# Designing a minibinder for a Leptospira WD40 repeat protein

The target is a WD40 repeat domain-containing protein from Leptospira.

Target sequence: MISSVEIINRPQSGEYKERIYDNDSAWKSADWSWVKFTNDNYDEWCGHFRGASYGAAISTSRNEILVLTSDCLYLLDTNVGNIIEIMESPQFKSITVSPQGDFILADSYHIQRLGKKLATMESINSPVEMDSIVFKEWVNDNLLIYCEEFTNWTRKLELQLNSKTWEIKILKSV

Starting binder sequence: SSAEKIAQLQAMLRDADAEMARLRARMEDVAGDEDNDEQYSRLQRKLDDVRFRKRRAEQLLARVLQ

The two are predicted to dock like this:
Amino acid sequence: MISSVEIINRPQSGEYKERIYDNDSAWKSADWSWVKFTNDNYDEWCGHFRGASYGAAISTSRNEILVLTSDCLYLLDTNVGNIIEIMESPQFKSITVSPQGDFILADSYHIQRLGKKLATMESINSPVEMDSIVFKEWVNDNLLIYCEEFTNWTRKLELQLNSKTWEIKILKSV
Amino acid sequence: SSAEKIAQLQAMLRDADAEMARLRARMEDVAGDEDNDEQYSRLQRKLDDVRFRKRRAEQLLARVLQ
Repeated sequence: MISSVEIINRPQSGEYKERIYDNDSAWKSADWSWVKFTNDNYDEWCGHFRGASYGAAISTSRNEILVLTSDCLYLLDTNVGNIIEIMESPQFKSITVSPQGDFILADSYHIQRLGKKLATMESINSPVEMDSIVFKEWVNDNLLIYCEEFTNWTRKLELQLNSKTWEIKILKSV
Repeated sequence: SSAEKIAQLQAMLRDADAEMARLRARMEDVAGDEDNDEQYSRLQRKLDDVRFRKRRAEQLLARVLQ
């Protein structure tokens, strides 16, 4: 069982046992991403993913891993890291996982909760039109989010998403 | 499956068209106001980005359909 994931810089040759996750897509970028997987027995190995890295997250409650690159969104099992599903040319720029194990993704404008499959995303209502969404840290069940107000981009906002109520509220504006 | 990939790509095209319509409407709202030149330019860059993504999705769909 895989117990943790970490985006790393390109490892030195032979530093890790390696696995290549190359998907057949129309746009094969020259960029690669490296994710360190740590198993329950503390064995470490490296997955190679095509595209620039945007994020990786593990959910123990779902027994799933998400890896997000500029080229693809990969859904992997935690058993051995096999591909369950791939989404090509994703619009998402960031991912996180809640304390309850829900995957949360953002593009520029929207925050979405992953359903059962990559095709089933649930949009989370926001009190403002968002742009340039950035996920920050979790404090208990609350995710800190930075964004700009769409069309009013000089207005910088700090938002809070609660992972139990799935409500977004404005903490402050600058 | 090919059917699932086709449905995914068609949804991406519909979403791109909706985003383009939203951006064009906001560009119209700010057009002709010199205080909004930066807003207009940023909307134009976003529109160009959506056009690029739409073309990429169209190319993928064409490959799947043969």

The structures and binding effects described here may be plausible, but all are computed rather than measured.

## Contacts along the two helices

On binder helix 2, R42 forms a salt bridge with target E148, hydrogen-bonds to S132 and lies against W153. What does R42F do?

The mutant ranks far lower than the start, and the model cannot place it reliably. Phenylalanine cannot make the polar contacts, but the trouble may instead be fitting a rigid, bulky ring beside W153.

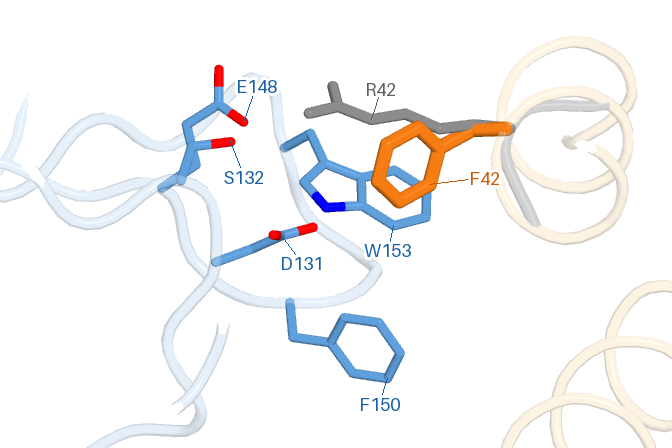
R42F is laid onto the earlier pose, with the old side chain gray, the new one orange, and target residues including S132, E148 and W153 blue. Throughout, dashed lines are the polar contacts of just the one model drawn; the text goes by what most predictions agree on, which may be fewer bonds.

On binder helix 1, E19 touches and hydrogen-bonds to target Y109. What follows from shortening it with E19D?

This mutant is expected to be a stronger binder and becomes the best design so far. D19 still touches Y109 but hydrogen-bonds to target H110, which the shorter acid may suit better. Elsewhere, binder Q8 gains hydrogen bonds to target E85 and the I86 backbone, while some helix 2 contacts disappear.

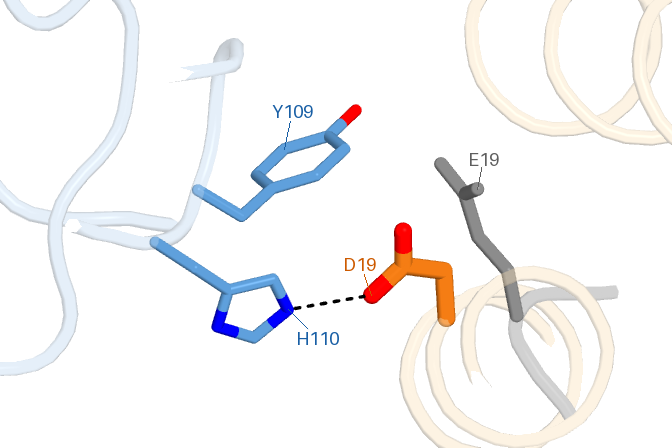
E19D is shown with target Y109 and H110.

Binder R22 rests on target F150, binder K46 pairs with target D131 and touches W153, and binder R56 lies on target W27. How does R22M+K46M+R56F fare?

It underperforms in silico and is dropped. The binder sits differently: neither methionine keeps a steady contact, and F56 meets target Y109, H110 and F150. Lost charges or the new ring could be driving the move.

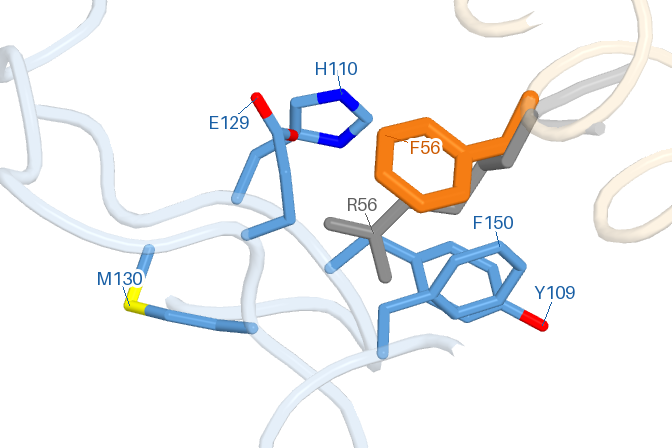
R56F appears near target Y109, H110 and F150, with the old binder laid onto the new pose.

Binder Q8 hydrogen-bonds to target E85 and I86, binder R26 pairs with target E129, and binder Q39 hydrogen-bonds to the target's T151 backbone. What happens with Q8H+R26Y+Q39H?

By the model, the mutant is far less likely to bind, and no dependable arrangement emerges. Rings may be unable to reproduce the reach of these flexible polar side chains, though no single mutation can be blamed.

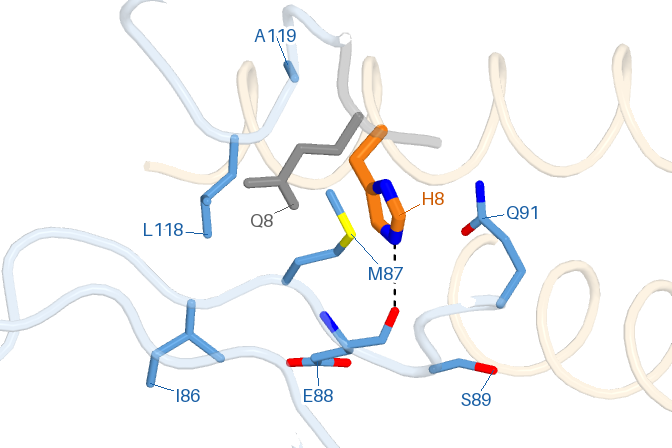
Q8H is shown near target I86, M87, L118 and A119.

Binder A7 grazes target A119, while binder R42 meets target E148 and W153, and binder R56 touches target W27. Where does A7M+R42I+R56V rank?

It ranks lower than the best design so far. M7 still only brushes A119; I42 and V56 keep their tryptophan contacts, but the E148 salt bridge is gone. The shorter branched residues may cover the rings less well, although the individual effects remain unresolved.

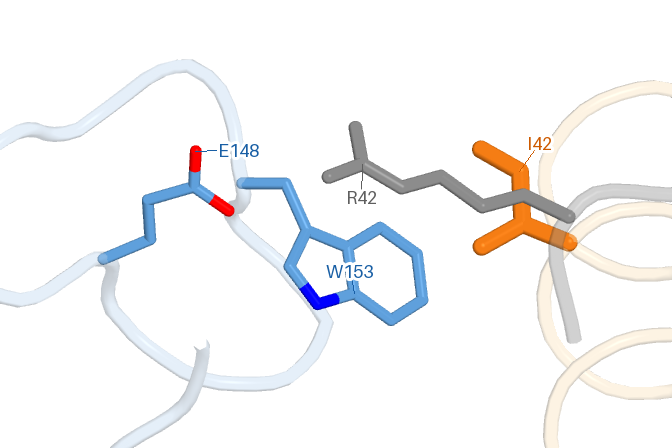
R42I is shown beside target E148 and W153.

Binder E4 pairs with target K117 but sits near the like-charged E85. Binder R53 and Q59 touch target Q91 and W27, respectively. What does E4Y+R53Y+Q59L bring?

The modelled interaction gets weaker. Y4 hydrogen-bonds to target E85 and the L118 and A119 backbones, Y53 keeps Q91 and bonds to target K93, and L59 stays on W27. Losses elsewhere, including binder Q8's bond to target I86 and binder L60's contact with W27, may outweigh these gains.

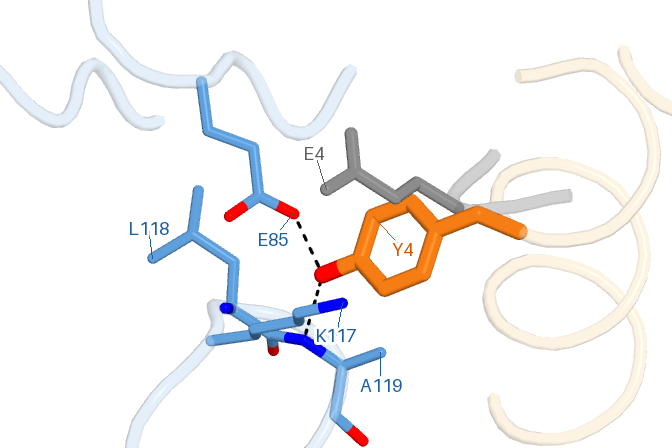
E4Y appears among target E85, K117, L118 and A119.

## The connecting loop and the patch around target Q91 and W27

N36, in the binder's loop, has no lasting contact with the target. Does N36K matter?

The mutant outperforms in silico, so N36K is carried forward with E19D. K36 makes no steady contact either, leaving the gain unexplained by the interface. A positive charge might ease repulsion within this acidic stretch of the binder.

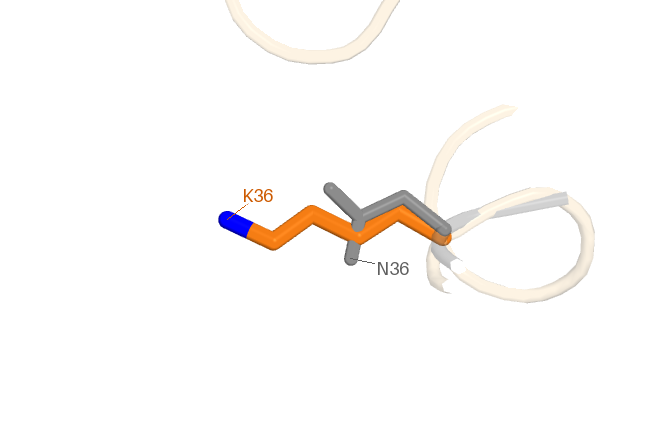
N36K is shown with no target residue close enough to draw.

Binder R53 leans against target Q91. What is the effect of trimming it with R53A?

A much weaker binder is expected, and the mutation is discarded. A53 hardly reaches Q91. A long side chain may be needed to cover this spot, though that contact alone scarcely explains so large a drop.

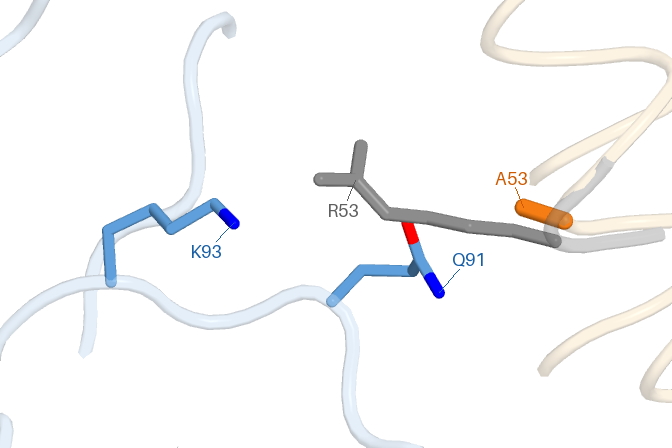
R53A is shown with target Q91 and K93.

Binder R56 lies against target W27. How does R56F do on its own?

It ranks lower. F56 touches target A26, W27 and S89, but binder Q59 and L60 both lose W27. The ring seems to gain its contacts at its neighbours' expense, whereas arginine lets them share the tryptophan.

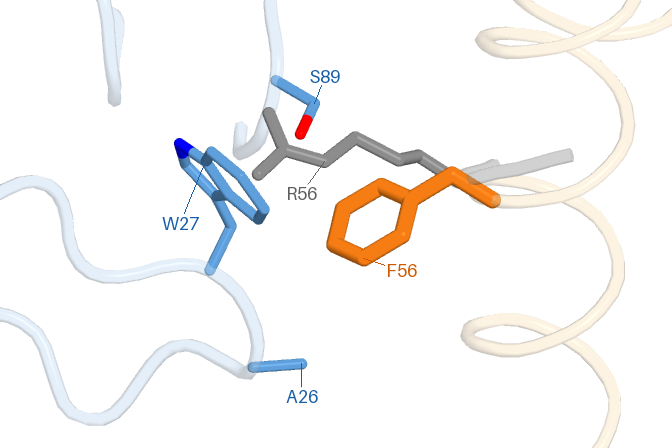
R56F appears beside target A26, W27 and S89.

Binder E4 and R42 form salt bridges with target K117 and E148, respectively, and binder R56 touches target W27. What comes of E4D+R42S+R56H?

The mutant underperforms badly in silico, with no trustworthy placement on the target. Every replacement is shorter, so several contacts may fail together, but their contributions cannot be separated.

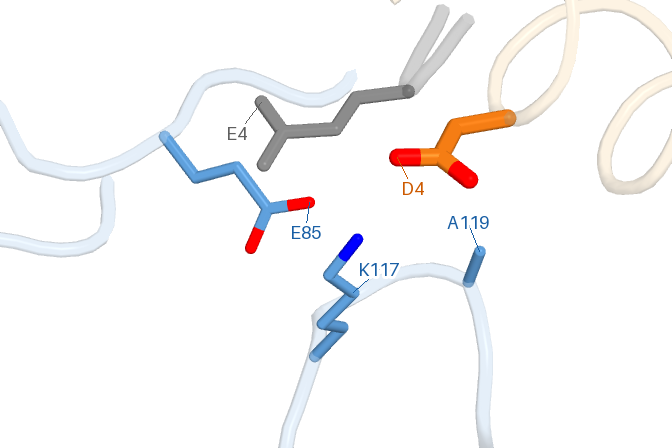
E4D is shown near target E85, K117 and A119.

What if binder R53, which rests on target Q91, has its charge reversed by R53D?

Binding becomes less likely, by the model, so arginine stays. D53 still touches Q91, which may be why the penalty is milder than with alanine. Contact alone seems insufficient, and arginine's length or charge probably contributes.

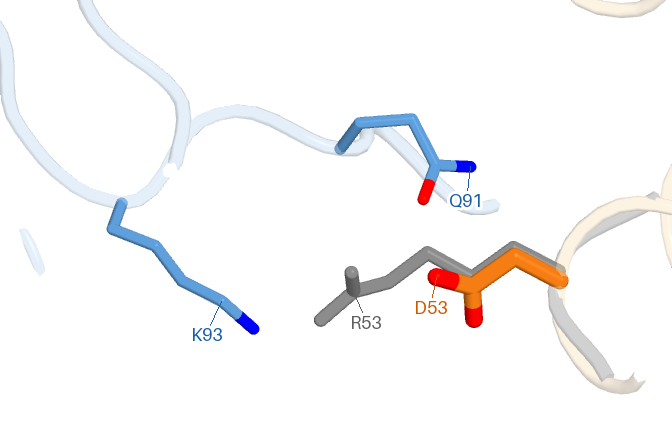
R53D is shown with target Q91 and K93.

## The face of helix 1

Binder A7 only skims target A119, binder D15 skims target Q91 and Q112, and binder V30 has no steady partner. How does A7E+D15Q+V30F compare?

The modelled interaction gets stronger, and all three mutations join the best design so far. E7 pairs with target K117 and rests on A119. Q15 hydrogen-bonds to target Q91 and D107 and touches H110, while F30 reaches target T151. Some contacts go, including binder E4's bridge to K117. An amide plausibly suits D107 better than another acid does, but the credit belongs to the set.

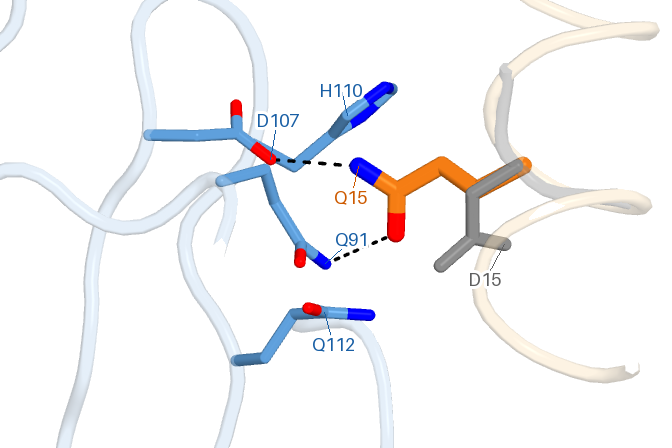
D15Q appears among target Q91, D107, H110 and Q112.

Binder Q8 hydrogen-bonds to target E85 and the I86 backbone, and touches M87 and A119. What does Q8R change?

This mutant is expected to be a weaker binder. R8 forms a salt bridge with E85 and keeps the backbone bond, but target K117 switches from binder E7 back to E4, and binder M12 loses M87. The larger, charged residue may unsettle its neighbours.

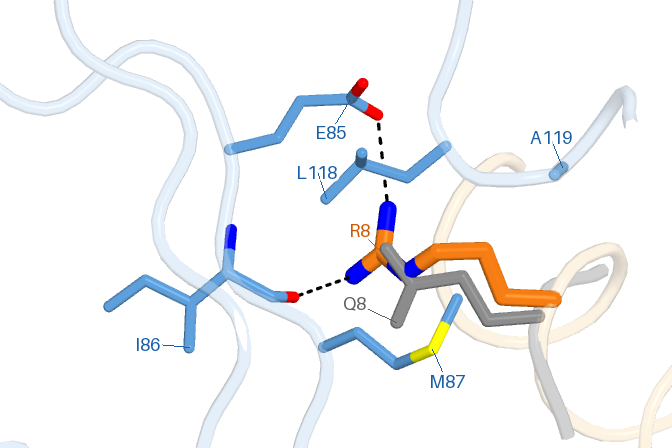
Q8R is shown with target E85, I86, M87, L118 and A119.

Binder M12 sits against target M87. What happens when M12Q makes it polar?

The ranking is about the same, and methionine is retained. Q12 keeps the M87 contact and adds hydrogen bonds to the target backbone at E88 and S89. These may only repay the cost of taking the amide out of water.

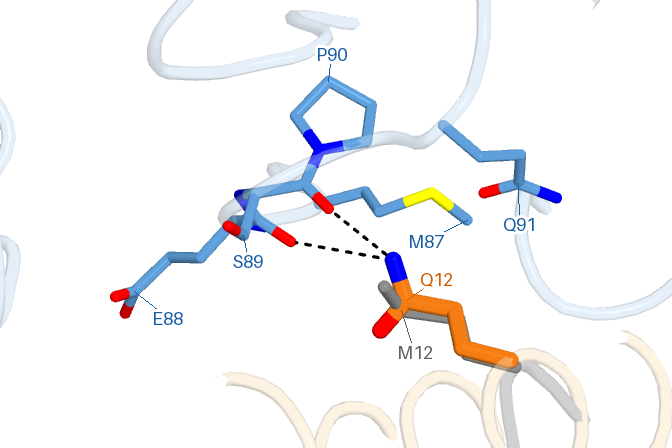
M12Q appears near target M87, E88 and S89.

Binder R22 now lies against target Y109 and F150 and pairs with E129. How does R22M fare alone?

It performs about equally in silico and is not adopted. M22 keeps both aromatic contacts without the salt bridge, suggesting that the side chain's nonpolar length does much of the work here.

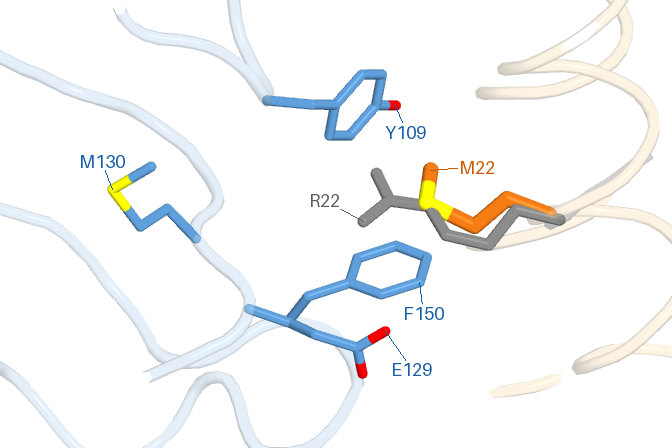
R22M is shown beside target Y109, E129 and F150.

Binder Q8 combines hydrogen bonds to target E85 and I86 with packing against M87 and A119. What does Q8M do?

Predicted binding hardly changes, and Q8 stays. M8 nestles against target I86, M87, L118 and A119, so nonpolar packing apparently makes up for the lost hydrogen bonds.

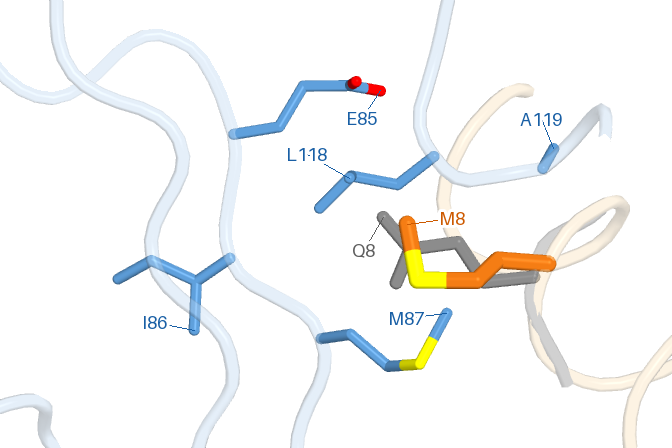
Q8M appears among target E85, I86, M87, L118 and A119.

## Around the target's acidic E85 and E148

Binder E4 remains close to the like-charged target E85. What is the result of E4R?

The mutant ranks about level with the best design so far, which keeps E4. R4 forms a salt bridge with E85 and touches target K117. Being near that positive lysine may offset the new attraction.

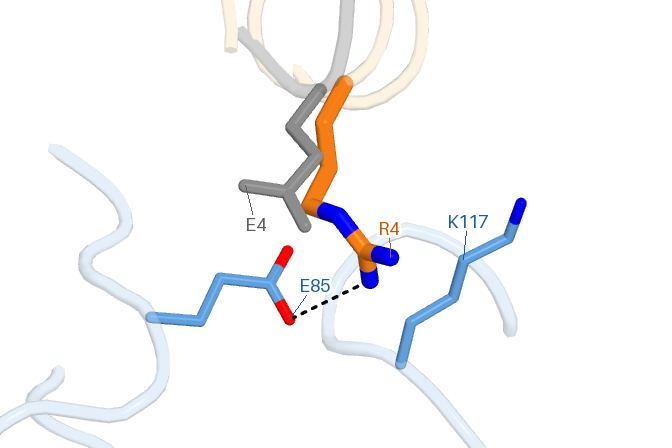
E4R is shown with target E85 and K117.

Binder R42 pairs with target E148 and rests on W153. How does R42V turn out?

The modelled interaction is about as strong, and R42 is kept. V42 retains W153 without the salt bridge, while binder R26 loses target F150. The bridge therefore looks dispensable in this design. That points to shape as the problem with R42F, although that mutation was made in the starting sequence.

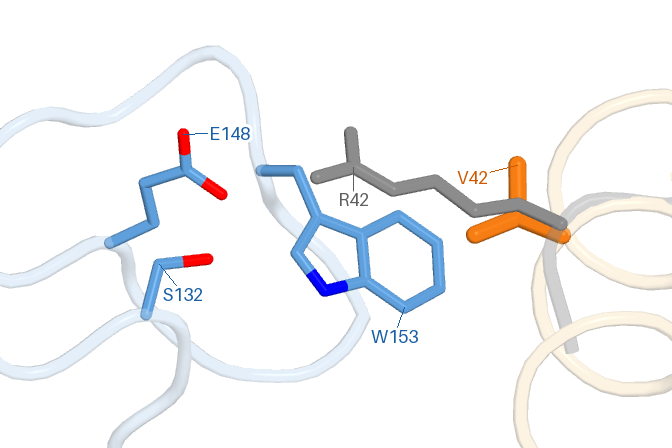
R42V is shown near target S132, E148 and W153.

## The interface as a whole

The best design overall carries A7E+D15Q+E19D+V30F+N36K. It ranks far higher than the start, and its interface is predicted with confidence.

Final binder sequence: SSAEKIEQLQAMLRQADADMARLRARMEDFAGDEDKDEQYSRLQRKLDDVRFRKRRAEQLLARVLQ

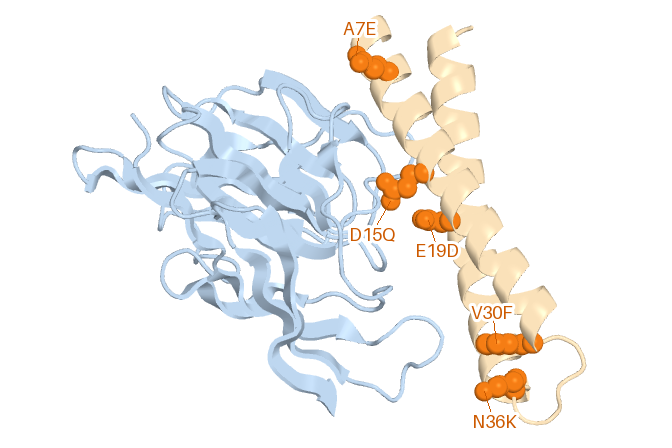
The whole final complex shows the target in pale blue and the binder in pale orange, with side chains changed from the start as orange spheres.

The predictions favor a binder that covers the target's aromatic residues with long or nonpolar side chains. Binder R22, L23, R26 and L43 gather around target F150; binder Q39, R42, L43 and K46 meet target W153; and binder R56, Q59 and L60 share target W27. Packing seems to matter more than charge at binder positions 22 and 42, which tolerate methionine and valine, respectively.

Along helix 1, they favor a short acid at position 19 facing target H110, and the combination of E7, Q15 and F30 facing target K117, D107 and T151. Positions 8 and 12 accept either glutamine or methionine. Lysine at 36 and arginine at 53 are also preferred, although neither makes a steady contact in the final model.

The predictions argue against phenylalanine at binder position 42 or 56, arginine at 8, a short side chain at 53, and replacing several long polar contact residues at once. They also suggest that a new contact is worth little if it costs the neighbouring residues theirs.